# Designing a minibinder for a Nonomuraea anti-anti-sigma factor

The target is an anti-anti-sigma factor from Nonomuraea.

Target sequence: MTGPLRITEFTAGFRITVLTLEGVLDLDSYPLLQVRLAGALALHQPPLVAVEVSRLLSADSYGLSVLVAADQHARASGGGMSVCGAGDLLLATFRQRGLDGCLTLHASLADALRDLRPAVGEGD

Starting minibinder: MTKLMRELAEIHQKNGKEILDTVKEGMKKNGGTTFDDEEVLEKLRDIFKKIRKDLVAVDEAHSQ

Co-folded model of the target and the binder:
Amino acid sequence: MTGPLRITEFTAGFRITVLTLEGVLDLDSYPLLQVRLAGALALHQPPLVAVEVSRLLSADSYGLSVLVAADQHARASGGGMSVCGAGDLLLATFRQRGLDGCLTLHASLADALRDLRPAVGEGD
Amino acid sequence: MTKLMRELAEIHQKNGKEILDTVKEGMKKNGGTTFDDEEVLEKLRDIFKKIRKDLVAVDEAHSQ
């Protein structure tokens, strides 16, 4: 099976886990994202996660709800999650579903990383 | 956020601990970062089979 979703992972800075999403996020592919997010949320405490979506072609409610749940988990654990890199079409989708008011959105990965470091900061 | 998004997210949250525990098991077996263990993958498939049914049911209720 060639899945329509591909996820790559790396660590930025000291402890921020970055997941880069490519392809389609939907009912068939969201389990991969949920597993990868669970891993990222478990890797460090408190969890700091950036989800980079500049190459994500489309997302539906099944997939987007995984991001909402992961964000809630990260915050409940004392950490944070940001979504970055969304193009205009994907941003419109976020707004249509009310996600621009509950997810932290940044235009770029650099902005997301800058925001995540101070929000959890063990010192400056 | 919309009511549909909230209900779908709640299904993921409700099942999230089981998924997280299974993922942690795999990370311990594989040195911390990947999931190549077929036993762990099979457990995850079973969990997601249950979740899929609940997600579709919520979505269908909203379509009516």

All structures and binding effects described here come from calculation, not from experiment.

## I51M

What happens when Ile51, which rests against the target's Tyr30 from the binder's second helix, becomes methionine?

Predicted affinity rises, and I51M is carried forward. Met51 still lies against Tyr30, while the binder's Leu8 gains contact with the target's Tyr62. An unbranched, flexible side chain may let the helices settle more comfortably, though the contacts barely explain the gain.

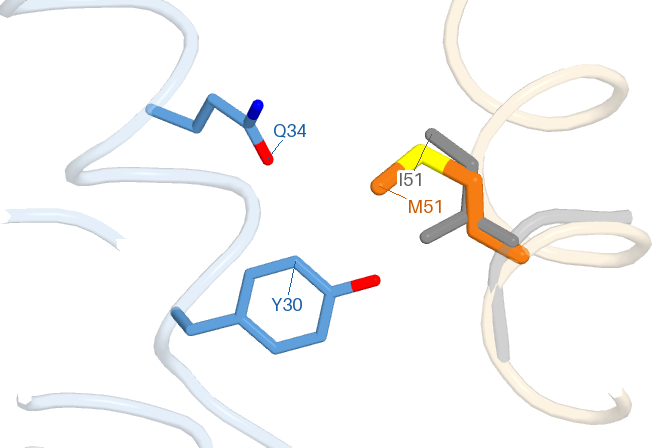
I51M beside target Tyr30 and Gln34, with the old side chain gray, the new one orange and target residues blue. Each close-up shows one of several predicted models, with close polar atoms joined by dashes; only those that persist from model to model count as bonds in the text.

## L8F and F35Y

In the binder, Leu8 of the first helix meets the target's Ser61 and Tyr62, and Phe35, in a loop, grazes its Val35. What do phenylalanine and tyrosine do in their respective places?

The prediction hardly moves, so neither change is kept. Phe8 also reaches the target's Ser65, and Tyr35 sits more firmly on Val35, without evident benefit.

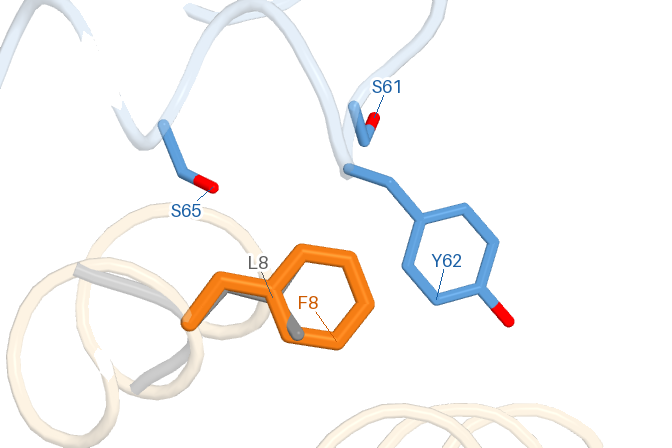
L8F with target Ser61, Tyr62 and Ser65.

## R45W and F48A

The binder's Arg45 has no lasting contact with the target, whereas Phe48, also in the second helix, covers target Met1, Tyr30, Pro31, Gln34 and Val35. How does a variant with Trp45 and Ala48 fare?

It scores below the best design so far. Trp45 only brushes Pro31, and Ala48 retains just Pro31 and a backbone hydrogen bond with Tyr30. Removing a ring from this largely nonpolar patch is the likely cost, although the two changes are not tested apart.

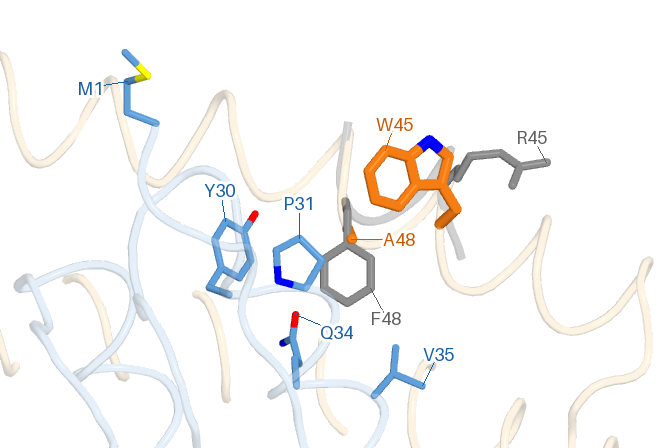
F48A and R45W with target Met1, Tyr30, Pro31, Gln34 and Val35.

## M1R and L55F

What if arginine replaces the binder's Met1, nestled among target Val68, Gly98, Leu99 and Cys102, and phenylalanine replaces Leu55, which leans on target Tyr30 and Tyr62?

Predicted affinity falls sharply. Arg1 leaves the hydrophobic site and skims the target's Gln96 and Arg97, and the binder's Thr2 loses its contact and backbone hydrogen bond with Arg97. Phe55 keeps both tyrosines and adds target Leu27. A charge that dislodges the binder's N-terminus seems the likelier cause, but Phe55 may contribute.

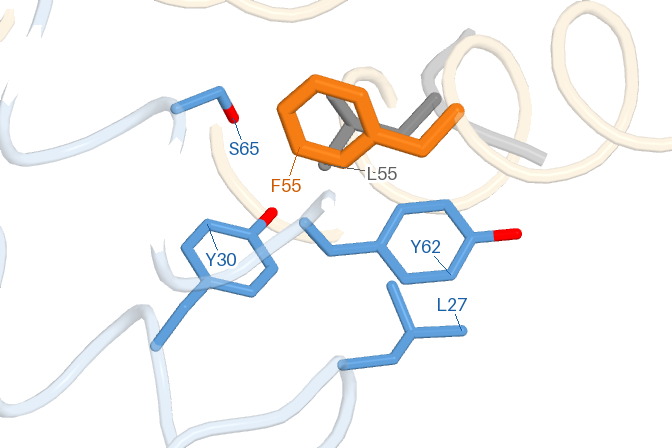
L55F with target Leu27, Tyr30, Tyr62 and Ser65.

## H12Y and Q13N

The binder's His12 lies on target Tyr30, Ser65 and Val66 and hydrogen-bonds to Gln34, Ser65 and the Tyr62 backbone. Its neighbor Gln13 touches target Ala69 and hydrogen-bonds to Gln72. What comes of Tyr12 with Asn13?

This variant comes out behind in the prediction. Asn13 preserves the glutamine's contacts. Tyr12 spreads onto Gln34 and Ala69 but gives up the hydrogen bonds to Gln34 and Ser65, which suggests that added surface is a poor trade for those polar links.

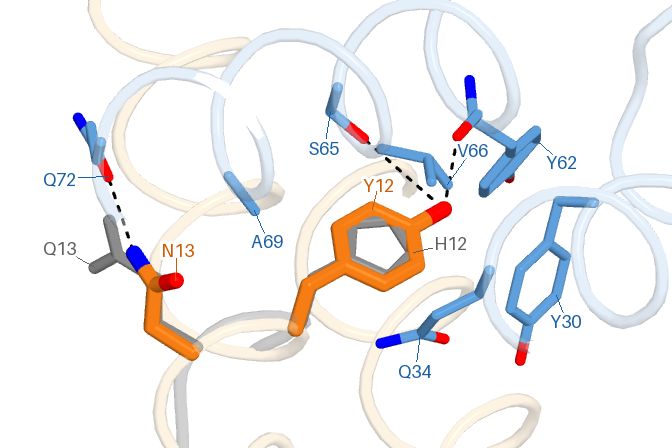
H12Y and Q13N with target Tyr30, Gln34, Tyr62, Ser65, Val66, Ala69 and Gln72.

## F35Y

Taken alone, what does a hydroxyl do for the binder's Phe35, which lightly touches the target's Val35?

The variant scores level with the best design so far, and Phe35 stays. Tyr35 again makes fuller contact with Val35, but this loop position seems indifferent to the choice of ring.

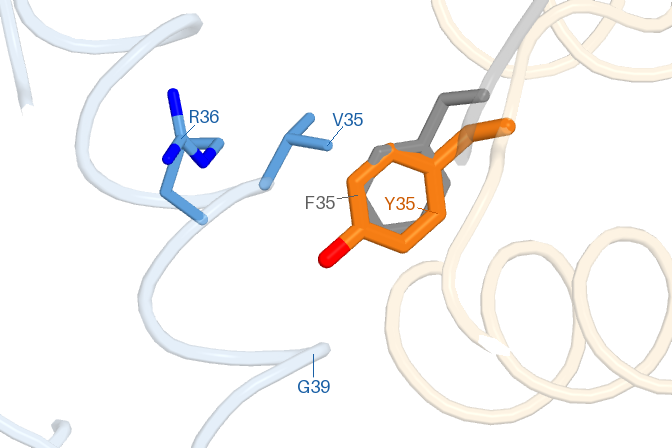
F35Y with target Val35, Arg36 and Gly39.

## L8F

And what about phenylalanine alone in place of the binder's Leu8, next to target Ser61 and Tyr62?

Predicted binding is essentially unchanged. The ring adds target Ser65, while the binder's His12 loses its hydrogen bond to the Tyr62 backbone. Neither change from the earlier L8F and F35Y pair, then, was masking a benefit of the other.

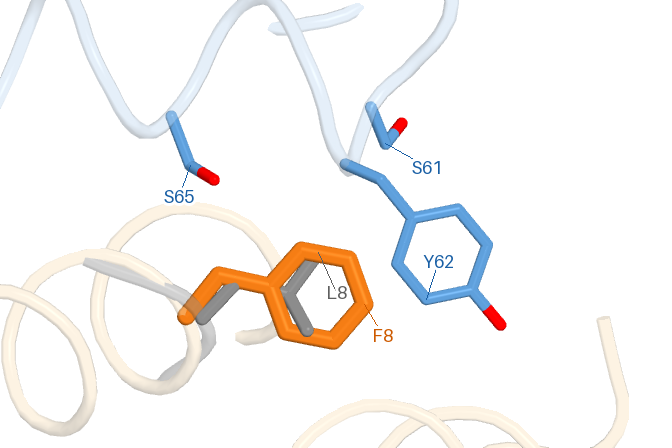
L8F with target Ser61, Tyr62 and Ser65.

## M5F and M51A

The binder's Met5 sits among target Ser61, Leu64, Ser65, Arg97 and Leu99, and Met51 lies on target Tyr30. What follows from enlarging the first to phenylalanine and trimming the second to alanine?

The calculation shows no real preference, and both methionines remain. Phe5 keeps the same partners, Ala51 nearly lets go of Tyr30, and the binder's His12 loses its hydrogen bond to target Gln34. Each change may be harmless, or one may offset the other.

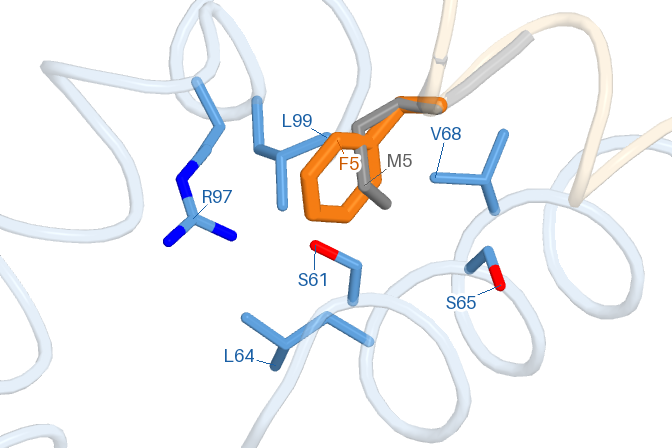
M5F with target Ser61, Leu64, Ser65, Val68, Arg97 and Leu99.

## L8Y

How does tyrosine compare with the binder's Leu8 against target Ser61 and Tyr62?

It is disfavored by the calculation. Tyr8 touches Ser61, Tyr62 and Ser65, just as the tolerated phenylalanine does, so the contacts do not account for the drop. The hydroxyl may shed water without finding a hydrogen-bond partner.

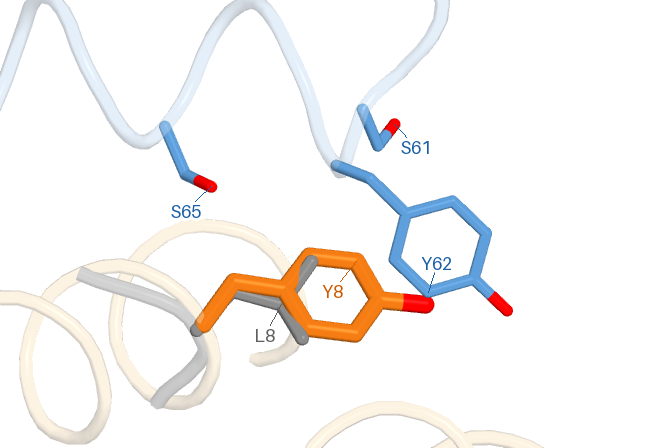
L8Y with target Ser61, Tyr62 and Ser65.

## M1L and V56L

What is the effect of leucine at both the binder's Met1, which reaches target Val68, Gly98, Leu99 and Cys102, and its Val56, which touches target Leu27?

The pair is predicted to diminish binding. Leu56 keeps Leu27, but Leu1 holds only Val68 and Leu99. As with Arg1, the loss coincides with a less fully occupied site, so methionine's reach may matter as well as its nonpolar character. Neither change is tested alone.

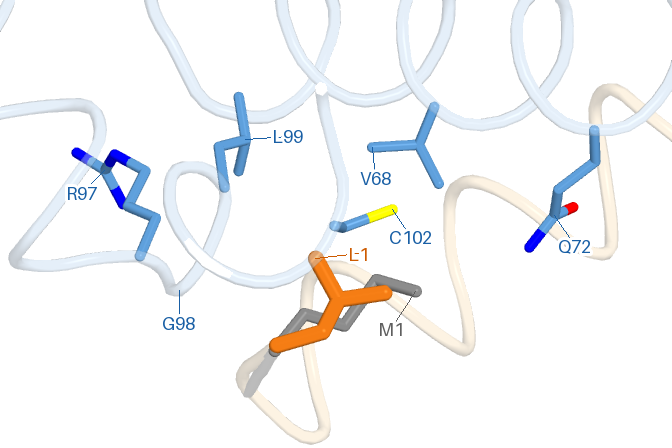
M1L with target Val68, Gln72, Arg97, Gly98, Leu99 and Cys102.

## A9E and D37V

The binder's Ala9, in the first helix, touches target Val68, and Asp37, early in the second, has no stable partner on the target. What happens with glutamate at 9 and valine at 37?

The variant comes out far ahead in the prediction and becomes the best design so far. Glu9 spans Val68 and Ala69, and Val37 meets the target's Arg36. The binder's Gln13 gains a hydrogen bond to the Ala69 backbone, and its Met27 and Phe35 reach target Leu43 and Gly39, respectively, although its Leu44 leaves target Val35.

Neither new residue forms a salt bridge with the target, so closer packing along the target's helices is a plausible reason. The credit cannot be divided between the changes.

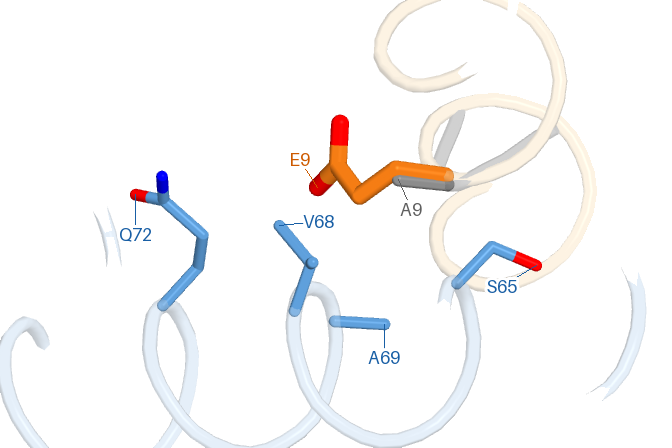
A9E with target Ser65, Val68, Ala69 and Gln72.

## E9R and H12Q

The binder's Glu9 now rests on target Val68 and Ala69, and His12 still hydrogen-bonds to target Gln34 and Ser65. What do Arg9 and Gln12 make of these sites?

Predicted affinity holds steady, and the pair is not adopted. Arg9 keeps both contacts and hydrogen-bonds to target Gln72, while the binder's Gln13 loses its bond to the Ala69 backbone. Gln12 keeps the Ser65 bond and makes backbone-mediated ones with Gln34 and Tyr62. The tolerated charge reversal hints that position 9 supplies reach more than a particular charge.

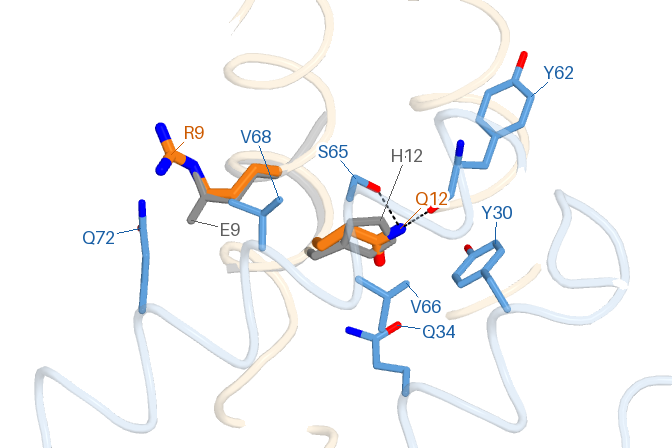
H12Q and E9R with target Tyr30, Gln34, Tyr62, Ser65, Val66, Val68 and Gln72.

## L8T

In the best design so far, the binder's Leu8 contacts target Ser61. What if it becomes threonine?

The change scores below leucine. Thr8 only skims Ser61 and Ser65, and its β-branched shape is less suited to a helix. Together with the phenylalanine and tyrosine variants, this points to a preference for a sizable, fully nonpolar side chain.

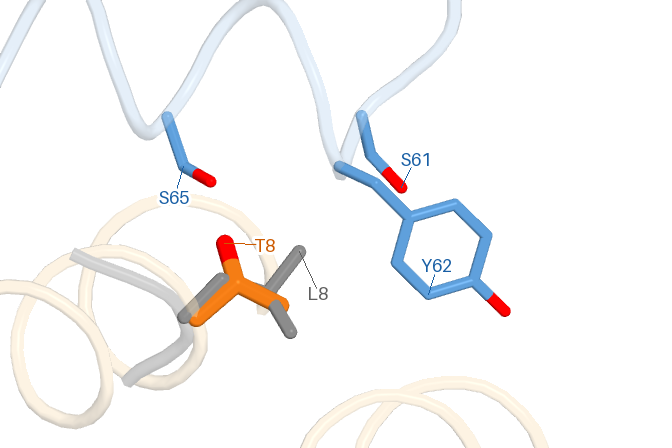
L8T with target Ser61, Tyr62 and Ser65.

## H12R and Q13K

What happens when arginine replaces the binder's His12, hydrogen-bonded to target Gln34 and Ser65, and lysine replaces Gln13, which touches target Ala69 and bonds to its backbone?

The calculation disfavors the combination. Arg12 retains histidine's contacts and adds a hydrogen bond to the Tyr62 backbone, but Lys13 abandons Ala69 and just grazes Gln72. That lost contact may be responsible, or the cost may lie in bringing positive charge onto an uncharged patch.

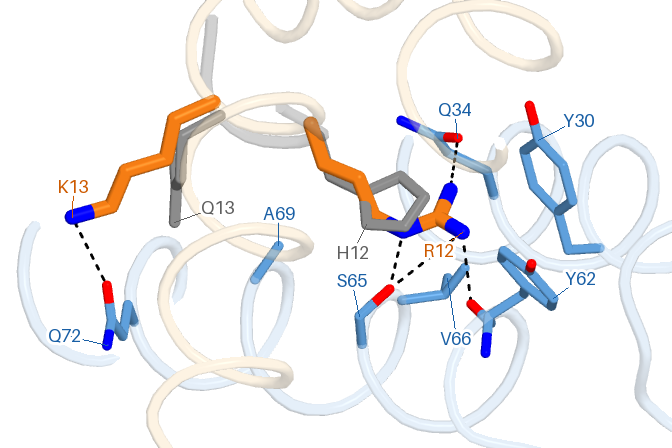
H12R and Q13K with target Tyr30, Gln34, Tyr62, Ser65, Val66, Ala69 and Gln72.

## E38D

The binder's Glu38, in the second helix, makes glancing contact with the target's Met1. Does shortening it to aspartate matter?

It makes no appreciable difference to the prediction, and Glu38 stays. Asp38 has no consistent contact with the target, so the original touch probably contributes little.

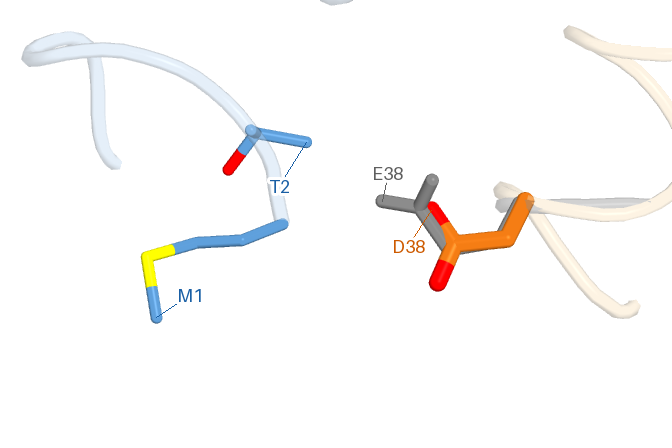
E38D with target Met1 and Thr2.

## D59T

How does threonine compare with the binder's Asp59, which lies against target Tyr62 and hydrogen-bonds to it?

The two score about alike, so Asp59 is retained. Thr59 preserves both the contact and the bond, suggesting that a small polar group suffices without a negative charge.

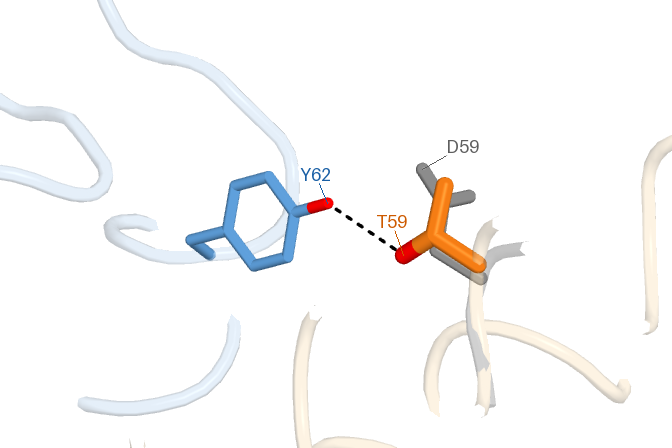
D59T with target Tyr62.

## M5A

What does alanine alone do in place of the binder's Met5, amid target Ser61, Leu64, Ser65, Arg97 and Leu99?

Predicted affinity drops. Ala5 has only faint contact with Arg97 and Leu99 and loses the rest. Since the earlier phenylalanine variant kept all these partners and held level, the site appears to need hydrophobic bulk.

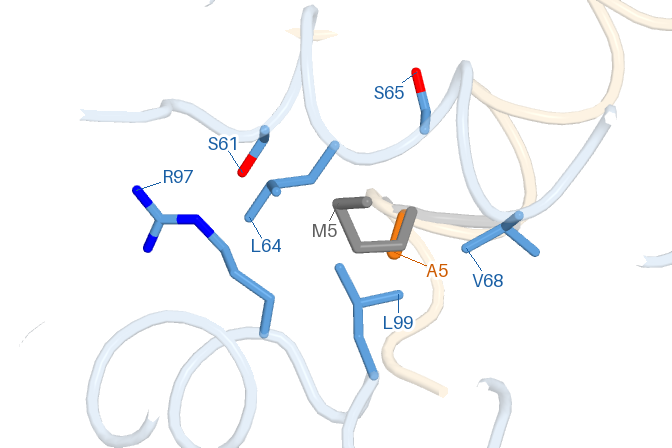
M5A with target Ser61, Leu64, Ser65, Val68, Arg97 and Leu99.

## L41M

The binder's Leu41, in the second helix, meets target Pro31, Leu32 and Val35. What does methionine offer there?

It is predicted neither to boost nor to diminish binding, and Leu41 stays. Met41 touches the same residues, so this nonpolar patch seems to accept either shape.

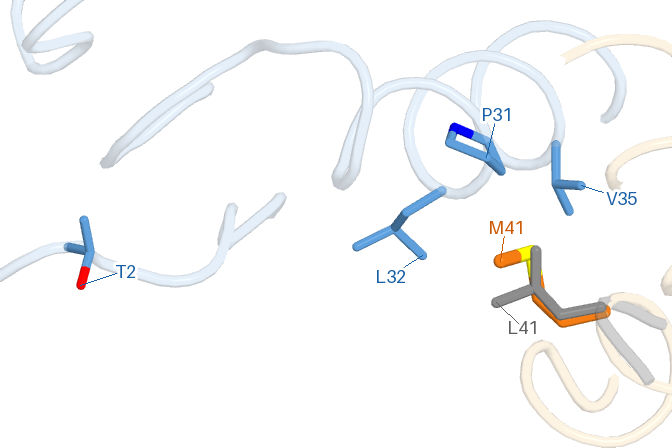
L41M with target Thr2, Pro31, Leu32 and Val35.

## L55E

What if the binder's Leu55, lying on target Tyr30 and Tyr62, becomes a charged glutamate?

The calculation rates it about even with leucine, and it is not kept. Glu55 stays on both rings and hydrogen-bonds to Tyr30, while the binder's Val56 slips off target Leu27. The new bond may roughly repay the cost of placing a charge there.

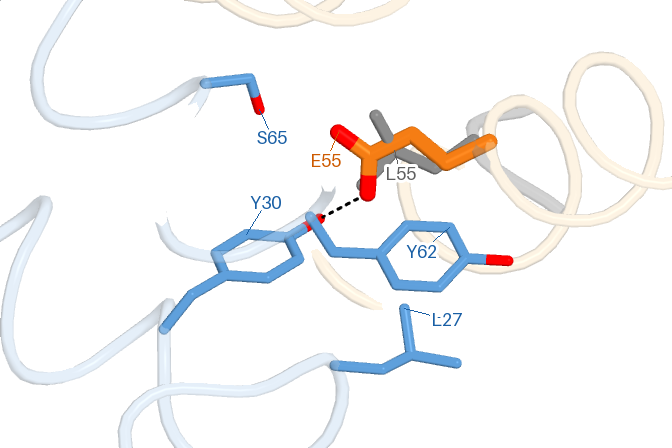
L55E with target Leu27, Tyr30, Tyr62 and Ser65.

## The final design

The best design overall carries I51M, A9E and D37V. It scores far above the starting design, and its interface is modelled with confidence.

Final sequence: MTKLMRELEEIHQKNGKEILDTVKEGMKKNGGTTFDVEEVLEKLRDIFKKMRKDLVAVDEAHSQ

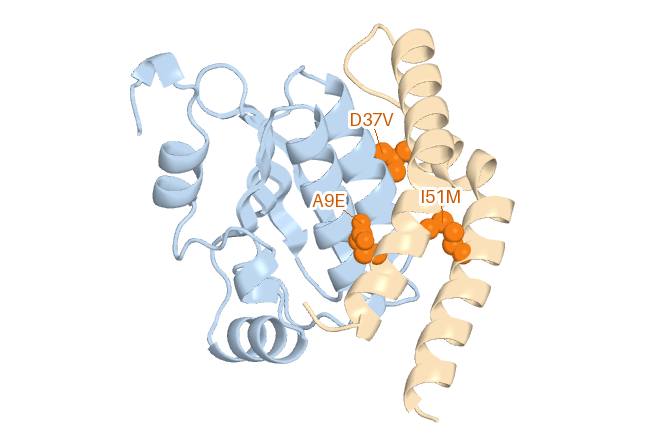
The final complex, with the target pale blue, the binder pale orange and side chains that differ from the start as orange spheres.

## What does this target want from a binder?

The predictions favor nonpolar anchors on the binder: Met1 against target Val68, Leu99 and Cys102, a bulky residue at 5 against Leu64 and Leu99, leucine or phenylalanine at 8 beside Ser61, and Phe48 over Tyr30, Pro31 and Val35. Between them, they favor uncharged hydrogen-bonding residues, with histidine or glutamine at 12 facing the target's Gln34 and Ser65, and Gln13 at its Ala69.

The largest predicted gain comes from Glu9 and Val37 together, which extend the packing to target Ala69 and Arg36. Methionine is favored over isoleucine at 51, although it is not among the final model's steady contacts. Binder positions 35, 38, 41, 55 and 59 each accept an alternative. The final model also has a salt bridge from binder Arg52 to target Asp28, which no variant probes.

The clearest things to avoid, by these predictions, are alanine at 5 and tyrosine or threonine at 8. Replacing Met1, trimming Phe48, and putting tyrosine or arginine at 12 with asparagine or lysine at 13 are also disfavored, though that evidence comes only from paired changes.